The target was a bacterial VRR-NUC domain-containing protein.

Target sequence: MASQKHQFIVGLVIKKIRQAGYEITAVDGKYPGLLGDKLPTPPTVLRHRPDVVGINEAGQVCIGEAKTEEDAFSKRTIEQIDDFSMLELNGFLCELTIGVPADIKTAFVSLLRSYGFISRKNINVFYVPSEIISDKTTKF

Starting antibody Fv (heavy chain H: and light chain L:, each numbered sequentially; target residues carry no prefix): VH: EVQLQQSGTVLARPGASVKMSCEASGYTSTDHSLHWVKQRPGQGLEWIGAIDLESRKTSYIQKFKGKAKLTAVTSTTSVYMELSSLTNEDSAVYYCTLVDDRYGDYYWGQGTLVTVSA VL: EIVLTQSPVTLSVTPGDSVSLSCRASRDVHFQLHWFQQTSHESPRLLIKYGPLRASGIPSRFSGSGSGTDFTLSINSVETEDFGMYFCQQSEDDVYTFGGGTKLEIK

Predicted complex (target, then binder):
Amino acid sequence: MASQKHQFIVGLVIKKIRQAGYEITAVDGKYPGLLGDKLPTPPTVLRHRPDVVGINEAGQVCIGEAKTEEDAFSKRTIEQIDDFSMLELNGFLCELTIGVPADIKTAFVSLLRSYGFISRKNINVFYVPSEIISDKTTKF
Amino acid sequence: EVQLQQSGTVLARPGASVKMSCEASGYTSTDHSLHWVKQRPGQGLEWIGAIDLESRKTSYIQKFKGKAKLTAVTSTTSVYMELSSLTNEDSAVYYCTLVDDRYGDYYWGQGTLVTVSA
Amino acid sequence: EIVLTQSPVTLSVTPGDSVSLSCRASRDVHFQLHWFQQTSHESPRLLIKYGPLRASGIPSRFSGSGSGTDFTLSINSVETEDFGMYFCQQSEDDVYTFGGGTKLEIK
């Protein structure tokens, strides 16, 4: 079961991806206030299921992920970042957007650097201040 | 809630094989693997190998390649470990542990005692 | 295979003492280092995962630190239920390994 914090950060990832010009085509969970319609759950991509998938008018795919302190450092997270950021679809390298709590920013940047991910320009990370994380925004 | 149940105590002769089971319940099937750990009396923990419950991919520490064999039943959450060519050194408690690969949580079985004697 | 070296092998303390247990990896494991407790005749119990993160239900007197190759488990004010064995484990590789363990015993 995704936590309320995780669900809130997914909502922010959806907004970021839409602001970047992508239409959301799949999402894990329900976000009726943001998306309005029921969307399918994302398929497994290589090894793991992403939280959000979008596509832009050019046919480029964007993958979205929300992380919390509970899962940000797991082997699954490392594999997701590697898989999703190396994937080419429709003639484009996929964009990867990751939302992460600001409280763990220093450690998360260290993780990205130690695995060599910091050099991948298609990885976009944004950090969510604890002051704006809302436990009233529950989506399921 | 996650629950693991291991099969009962085994008494075996040198040179025989033993097959033990671990059944896990109360979890969703994606992003989990089942690991096996050996502990001889008065000794530390020794990792044997793991099986990914979705892909069925296995990994083994070198010492147990060809010695241990992990299999899983596709329609259930039961995992088996077979140990072959038993010796006195195989006398131990064998734990299974279900690992949530997303969150890093470990759930342990109660252990299976294997005693190898002439 | 990654070797984890724990020290000390045995640590004798009085309840209320604070202690630190060391785990050193033979190569960089980044944050993929976990700590387990095993008290007498019980299955192991996860204490700390991914370097500093406490597992659910673990008292705050347990804390983890370190990254890369050098890791520490700290127990602030040891309680009587804390005596037993402590193991570190790495998950960086597909082949996991445990350290040899540290025995925490009553003085």

All structures and changes in binding were predicted by computer, not measured at the bench.

## Round 1: L:Y50

L:Y50→W gave parity in predicted affinity. The CDR-L2 tyrosine had rested against F73 and S74, and the larger indole kept that footing while also reaching E70 and D71. The wider coverage brought no evident benefit, and the starting sequence remained the working design.

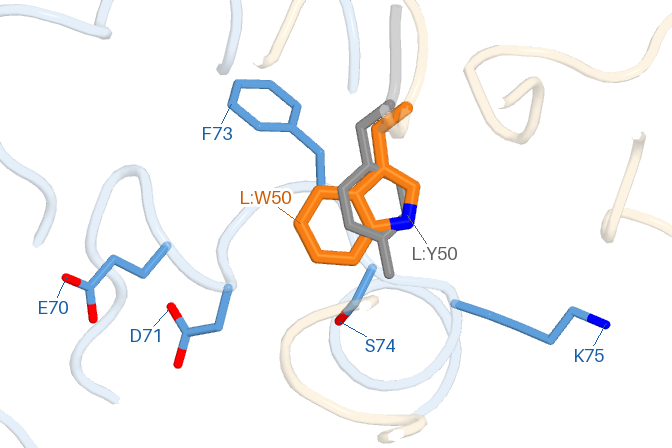
L:Y50→W beside E70, D71, F73, S74 and K75, with the old side chain gray, the new one orange and target residues blue. Throughout, dashed lines are the polar contacts of just the one model drawn; the text counts only contacts that most of the models share.

## Round 2: H:R102

Relative to the working design, H:R102→D probably bound far worse. This CDR-H3 arginine had formed a salt bridge with D71 and hydrogen bonds to H6 and, through its backbone, S74. It also lay against R76 despite their shared positive charge. With aspartate, no reliable complex emerged. Losing the arginine's reach and charge may have been too costly in this background, and the change was dropped.

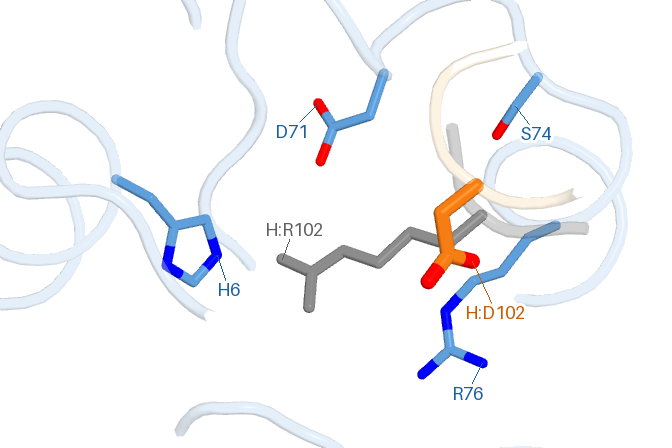
H:R102→D with target residues H6, D71, S74 and R76.

## Round 3: H:Y103

On this prediction, H:Y103→H would make binding much weaker. The CDR-H3 tyrosine had lain across E70 and D71. A smaller imidazole might have covered that patch less well, but the variant could not be placed with confidence, so the cause stayed uncertain. The tyrosine was retained.

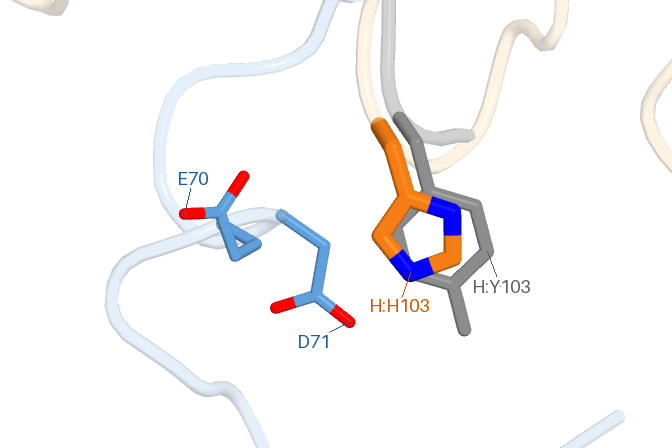
H:Y103→H next to E70 and D71.

## Round 4: H:R102, L:Y50, L:S91

After H:R102→D, L:Y50→W and L:S91→R, predicted binding deteriorated sharply, and no dependable pose was found. The CDR-L3 serine had only grazed K75, so an arginine there risked crowding and repelling the lysine. However, H:R102→D had already been as damaging alone, and the effect of L:S91→R could not be separated. The set was discarded.

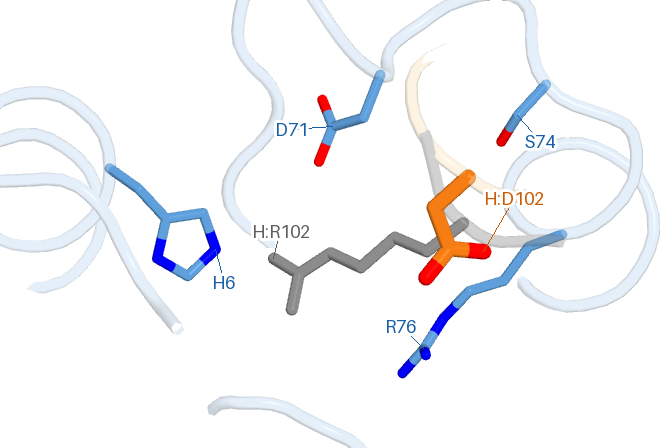
H:R102→D, one of this round's changes, with H6, D71, S74 and R76.

## Round 5: H:S55, H:R102, L:P52

The variant with H:S55→T, H:R102→E and L:P52→F came out about level in predicted affinity. H:55 in CDR-H2 made no lasting contact either way. The glutamate kept the backbone hydrogen bond to S74 and the packing on R76, but lost the bond to H6 and faced D71 with a like charge.

In CDR-L2, phenylalanine reached F73 and A107, where proline had engaged nothing. Meanwhile K75 traded its links to L:D93 and L:D94 for a backbone hydrogen bond with L:E92. The new hydrophobic packing may have offset the losses. The working design stood.

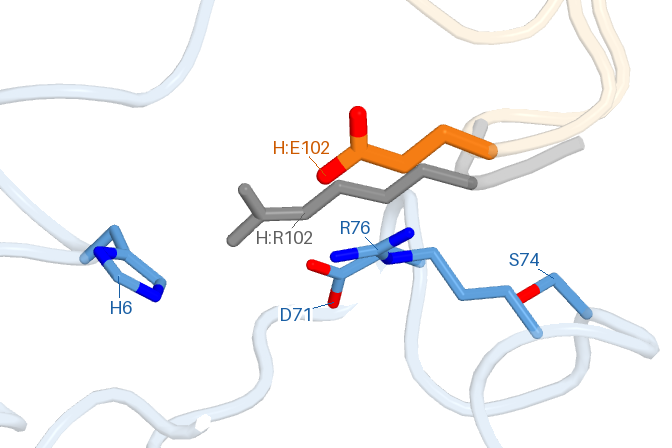
H:R102→E among H6, D71, S74 and R76.

## Round 6: H:D101, L:F31, L:K49

Compared with the working design, the variant carrying H:D101→E, L:F31→Y and L:K49→R probably bound much more weakly. H:D101 in CDR-H3 had just brushed S74, K75 and R76. L:F31 in CDR-L1 had packed against the helical residues S110 and L111, and framework L:K49 had no consistent contact. Each change was chemically conservative, yet together they left the binding mode unresolved. No single cause could be identified, and none was kept.

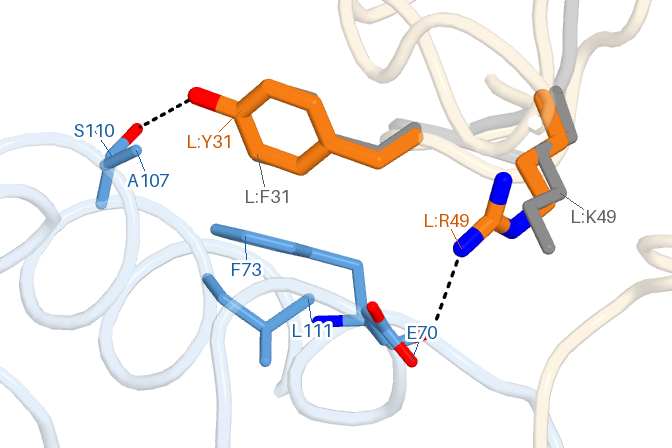
L:F31→Y and L:K49→R with E70, F73, A107, S110 and L111.

## Round 7: L:F31, L:K49, L:Y96

L:F31→L, L:K49→R and L:Y96→E were predicted to weaken binding greatly, again without a trustworthy complex. Leucine removed the flat ring that had met S110 and L111, and glutamate replaced a CDR-L3 tyrosine at the fringe of K75. L:K49→R was shared with round 6, which made it a suspect, though it was never tested alone. All were set aside.

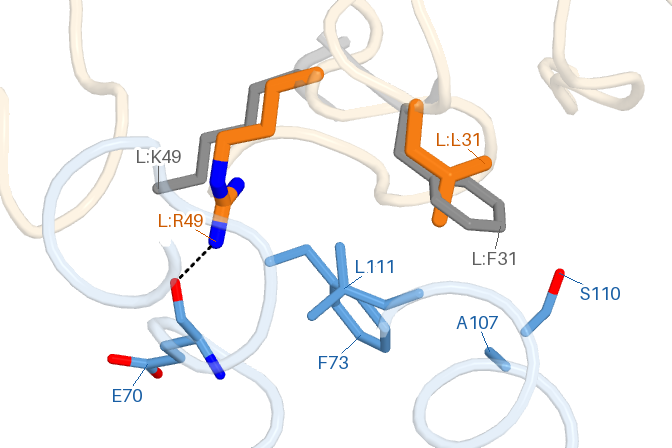
L:F31→L and L:K49→R with E70, F73, A107, S110 and L111.

## Round 8: H:Y103, L:Y50, L:P52

With H:Y103→H, L:Y50→W and L:P52→F, modelled binding improved. The histidine touched E70 but no longer D71, while the tryptophan spanned E70, D71, F73 and S74. L:F52 settled against F73, as did the unchanged L:F31. On the heavy chain, H:D31 stopped packing on R76 and H:R102 lost its bond to H6.

An aromatic cluster around F73 plausibly buried more hydrophobic surface and made the smaller histidine tolerable. Still, the tryptophan had been neutral alone and the histidine harmful, so the credit belonged to the combination. It became the working design.

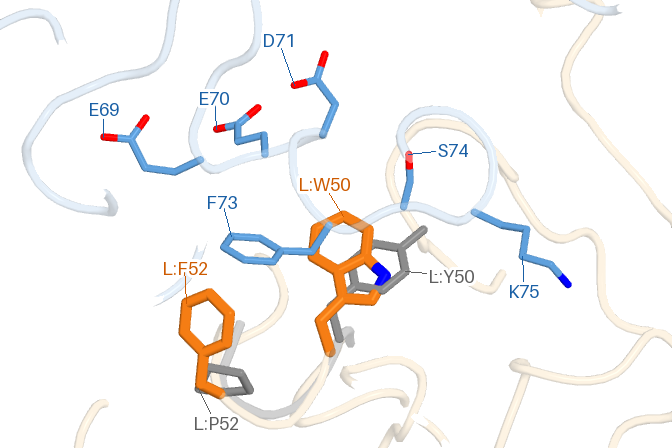
L:Y50→W and L:P52→F with E69, E70, D71, F73, S74 and K75.

## Round 9: H:R102, L:W50, L:E92

H:R102→T, L:W50→V and L:E92→G produced a loss in predicted affinity. Threonine preserved the S74 backbone bond and R76 packing without the charge repulsion. Valine, however, reached only F73, giving up E70, D71 and S74. Glycine in CDR-L3 lost the glutamate's contacts with Y115 and its backbone bond to K75.

H:D31 regained its packing on R76 and L:H30 added a hydrogen bond to S114, but the thinner light-chain surface may have mattered more. The changes were not adopted.

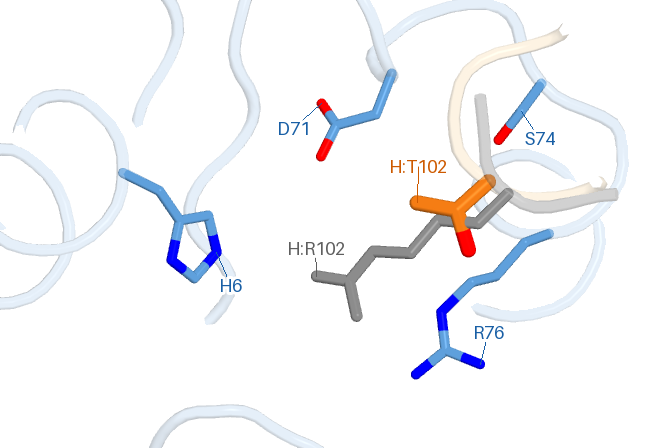
H:R102→T with H6, D71, S74 and R76.

## Round 10: H:R102

Against the working design, H:R102→M probably bound far less well. Methionine still lay on R76 and removed the like-charge pairing, but the backbone hydrogen bond to S74 disappeared. A nonpolar side chain may have suited these charged surroundings poorly, although the contacts hardly accounted for so large a drop. Arginine stayed.

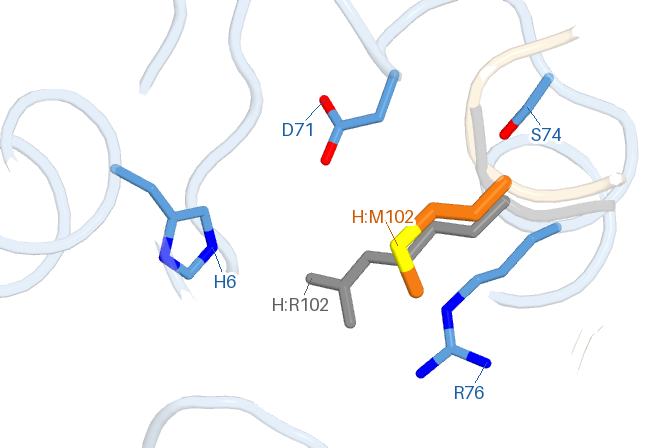
H:R102→M with H6, D71, S74 and R76.

## Round 11: L:E92

By this prediction, L:E92→F would strengthen binding. Phenylalanine kept the backbone hydrogen bond to K75 but gave up the glutamate's hydrogen bond and packing with Y115, and the ring found no steady partner of its own.

Other contacts shifted. L:K49 formed a salt bridge with E70, which also came near the like-charged H:D105, and L:H30 switched its hydrogen bond from the backbone of S114 to the side chain. The H:D31 salt bridge to R76 and the H:R102 backbone bond to S74 were lost. The benefit therefore seemed indirect, perhaps a reseating of the light chain. The change joined the working design.

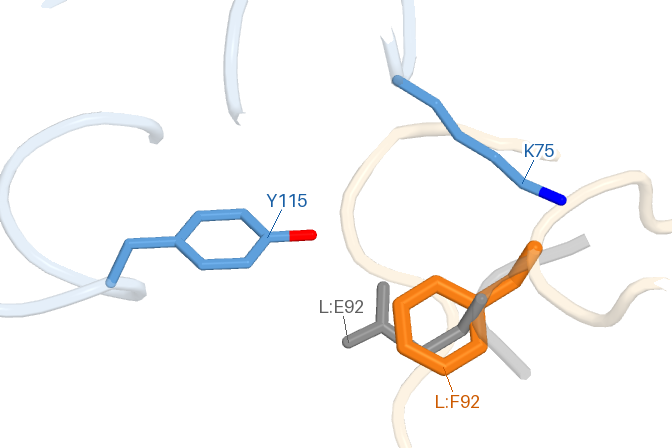
L:E92→F beside K75 and Y115.

## Round 12: L:L53

Computed binding fell steeply after L:L53→R. The CDR-L2 leucine had packed against E69 and E70. Arginine looked complementary, forming a salt bridge with E70 and a hydrogen bond to the E69 backbone, and the heavy chain recovered contacts with R76 and S74.

However, L:W50 lost its hydrogen bond to the E70 backbone, and L:F52 lost touch with I104. The arginine may have displaced CDR-L2 from a better fit, a cost that the new charge pair did not repay. Leucine was kept.

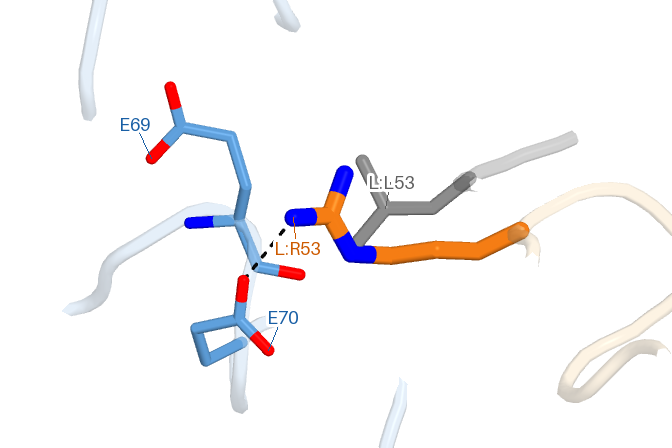
L:L53→R beside E69 and E70.

## Round 13: H:H32, H:R102, L:V95

H:H32→Y, H:R102→D and L:V95→A together gave a gain in predicted affinity. Neither H:32 in CDR-H1 nor L:95 in CDR-L3 held a steady target contact before or after. The aspartate gave up the arginine's salt bridge with D71 but still packed on R76, now without repulsion.

The same aspartate had been very damaging in round 2. Possibly the remodelled light chain now anchored the complex well enough to spare the arginine, though the two accompanying changes could also have helped by shaping the loops. All three were carried forward.

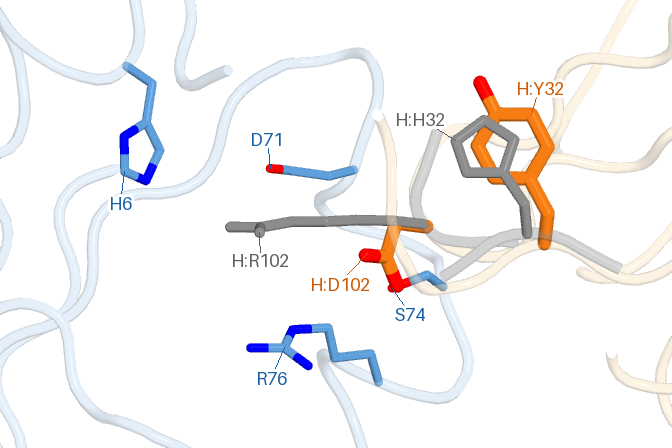
H:R102→D and H:H32→Y with target residues H6, D71, S74 and R76.

## Round 14: L:F31

Relative to the working design, L:F31→Y probably bound about equally well. The ring still packed on F73, A107, S110 and L111, and the hydroxyl added hydrogen bonds to S110 and the A107 backbone. These may only have repaid the cost of taking the hydroxyl out of water. The result also suggested that this change had not been the main problem in round 6, although the background differed. Phenylalanine remained.

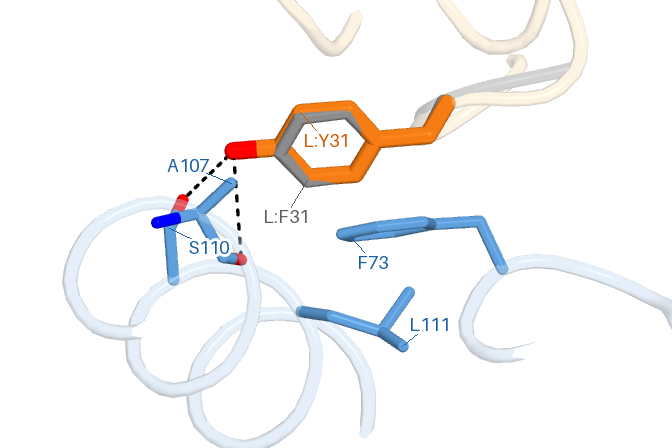
L:F31→Y against F73, A107, S110 and L111.

## Round 15: H:H103, L:K49, L:F92

On this prediction, H:H103→N, L:K49→Y and L:F92→D would leave binding far weaker. E70 stood to lose both the histidine ring resting on it and its salt bridge with the lysine, while an acid replaced the phenylalanine whose backbone had bonded to K75. Stripping E70 of partners was a plausible cause, but no convincing pose was available to check it. The working design was unchanged.

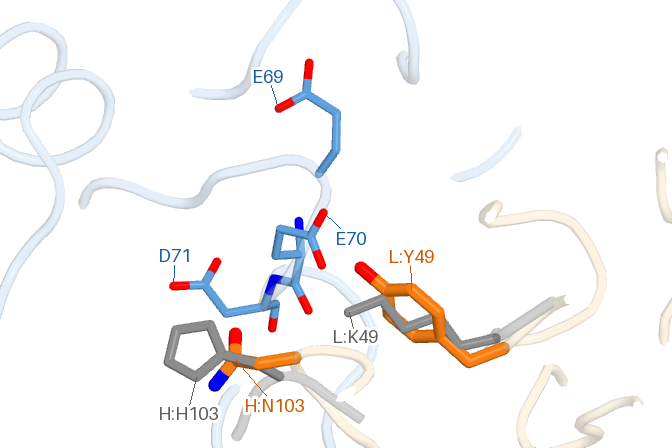
H:H103→N and L:K49→Y with E69, E70 and D71, the variant overlaid on the working design's pose.

## Round 16: H:H103, L:Q32, L:S91

Predicted binding deteriorated severely after H:H103→N, L:Q32→Y and L:S91→Y, and the complex could not be modelled reliably. L:Q32 in CDR-L1 had hydrogen-bonded to the F73 backbone and packed on K75, and L:S91 had made a backbone bond to K75. Two bulky rings may have overfilled that space. H:H103→N, shared with round 15, was another possible cause. None was kept.

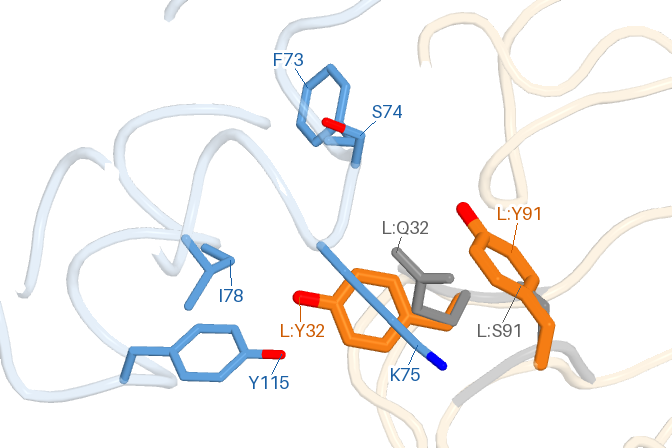
L:Q32→Y and L:S91→Y with F73, S74, K75, I78 and Y115, the variant overlaid on the working design's pose.

## The final design

The best design was the one from round 13, carrying H:H32→Y, H:R102→D, H:Y103→H, L:Y50→W, L:P52→F, L:E92→F and L:V95→A. It was predicted to bind far better than the start, with a confidently modelled interface.

Final sequence: VH: EVQLQQSGTVLARPGASVKMSCEASGYTSTDYSLHWVKQRPGQGLEWIGAIDLESRKTSYIQKFKGKAKLTAVTSTTSVYMELSSLTNEDSAVYYCTLVDDDHGDYYWGQGTLVTVSA VL: EIVLTQSPVTLSVTPGDSVSLSCRASRDVHFQLHWFQQTSHESPRLLIKWGFLRASGIPSRFSGSGSGTDFTLSINSVETEDFGMYFCQQSFDDAYTFGGGTKLEIK

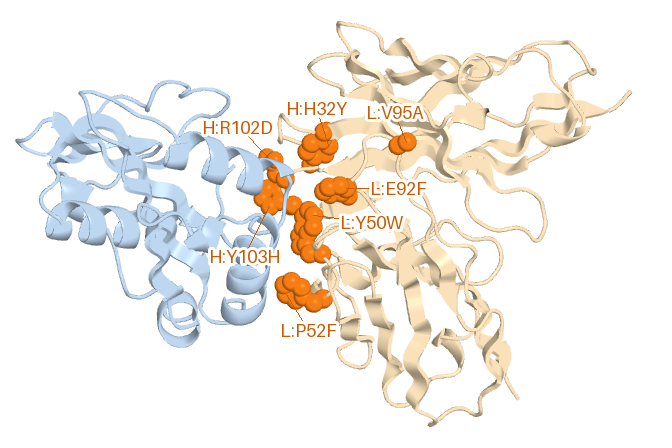
The whole final complex, with the target pale blue, the binder pale orange and side chains that differ from the start as orange spheres.

## What the target wanted

The predictions favored an interface carried mainly by the light chain, with aromatic rings around F73. L:W50 covered F73 and S74, L:F52 extended to I104 and A107, and L:F31, where tyrosine served equally, reached S110 and L111. L:H30 held S114 and Y115 alongside them.

At E69 and E70, the favored arrangement was leucine at L:53, lysine at L:49 and a ring at H:103. K75 was held by backbone hydrogen bonds from L:S91 and L:F92 and by packing from L:Q32, which also bonded to the F73 backbone. Phenylalanine outperformed glutamate at L:92, apparently indirectly. At H:102, against R76, aspartate fared well only in the remodelled background.

The clearest changes to avoid were arginine at L:53 and methionine at H:102. Combinations that shrank L:W50, enlarged the residues around K75, or replaced L:K49 or H:H103 were also disfavored, with the blame less certain. Extra hydrogen bonds and salt bridges did not reliably raise predicted affinity, and a change that fared badly alone could still belong in a better combination.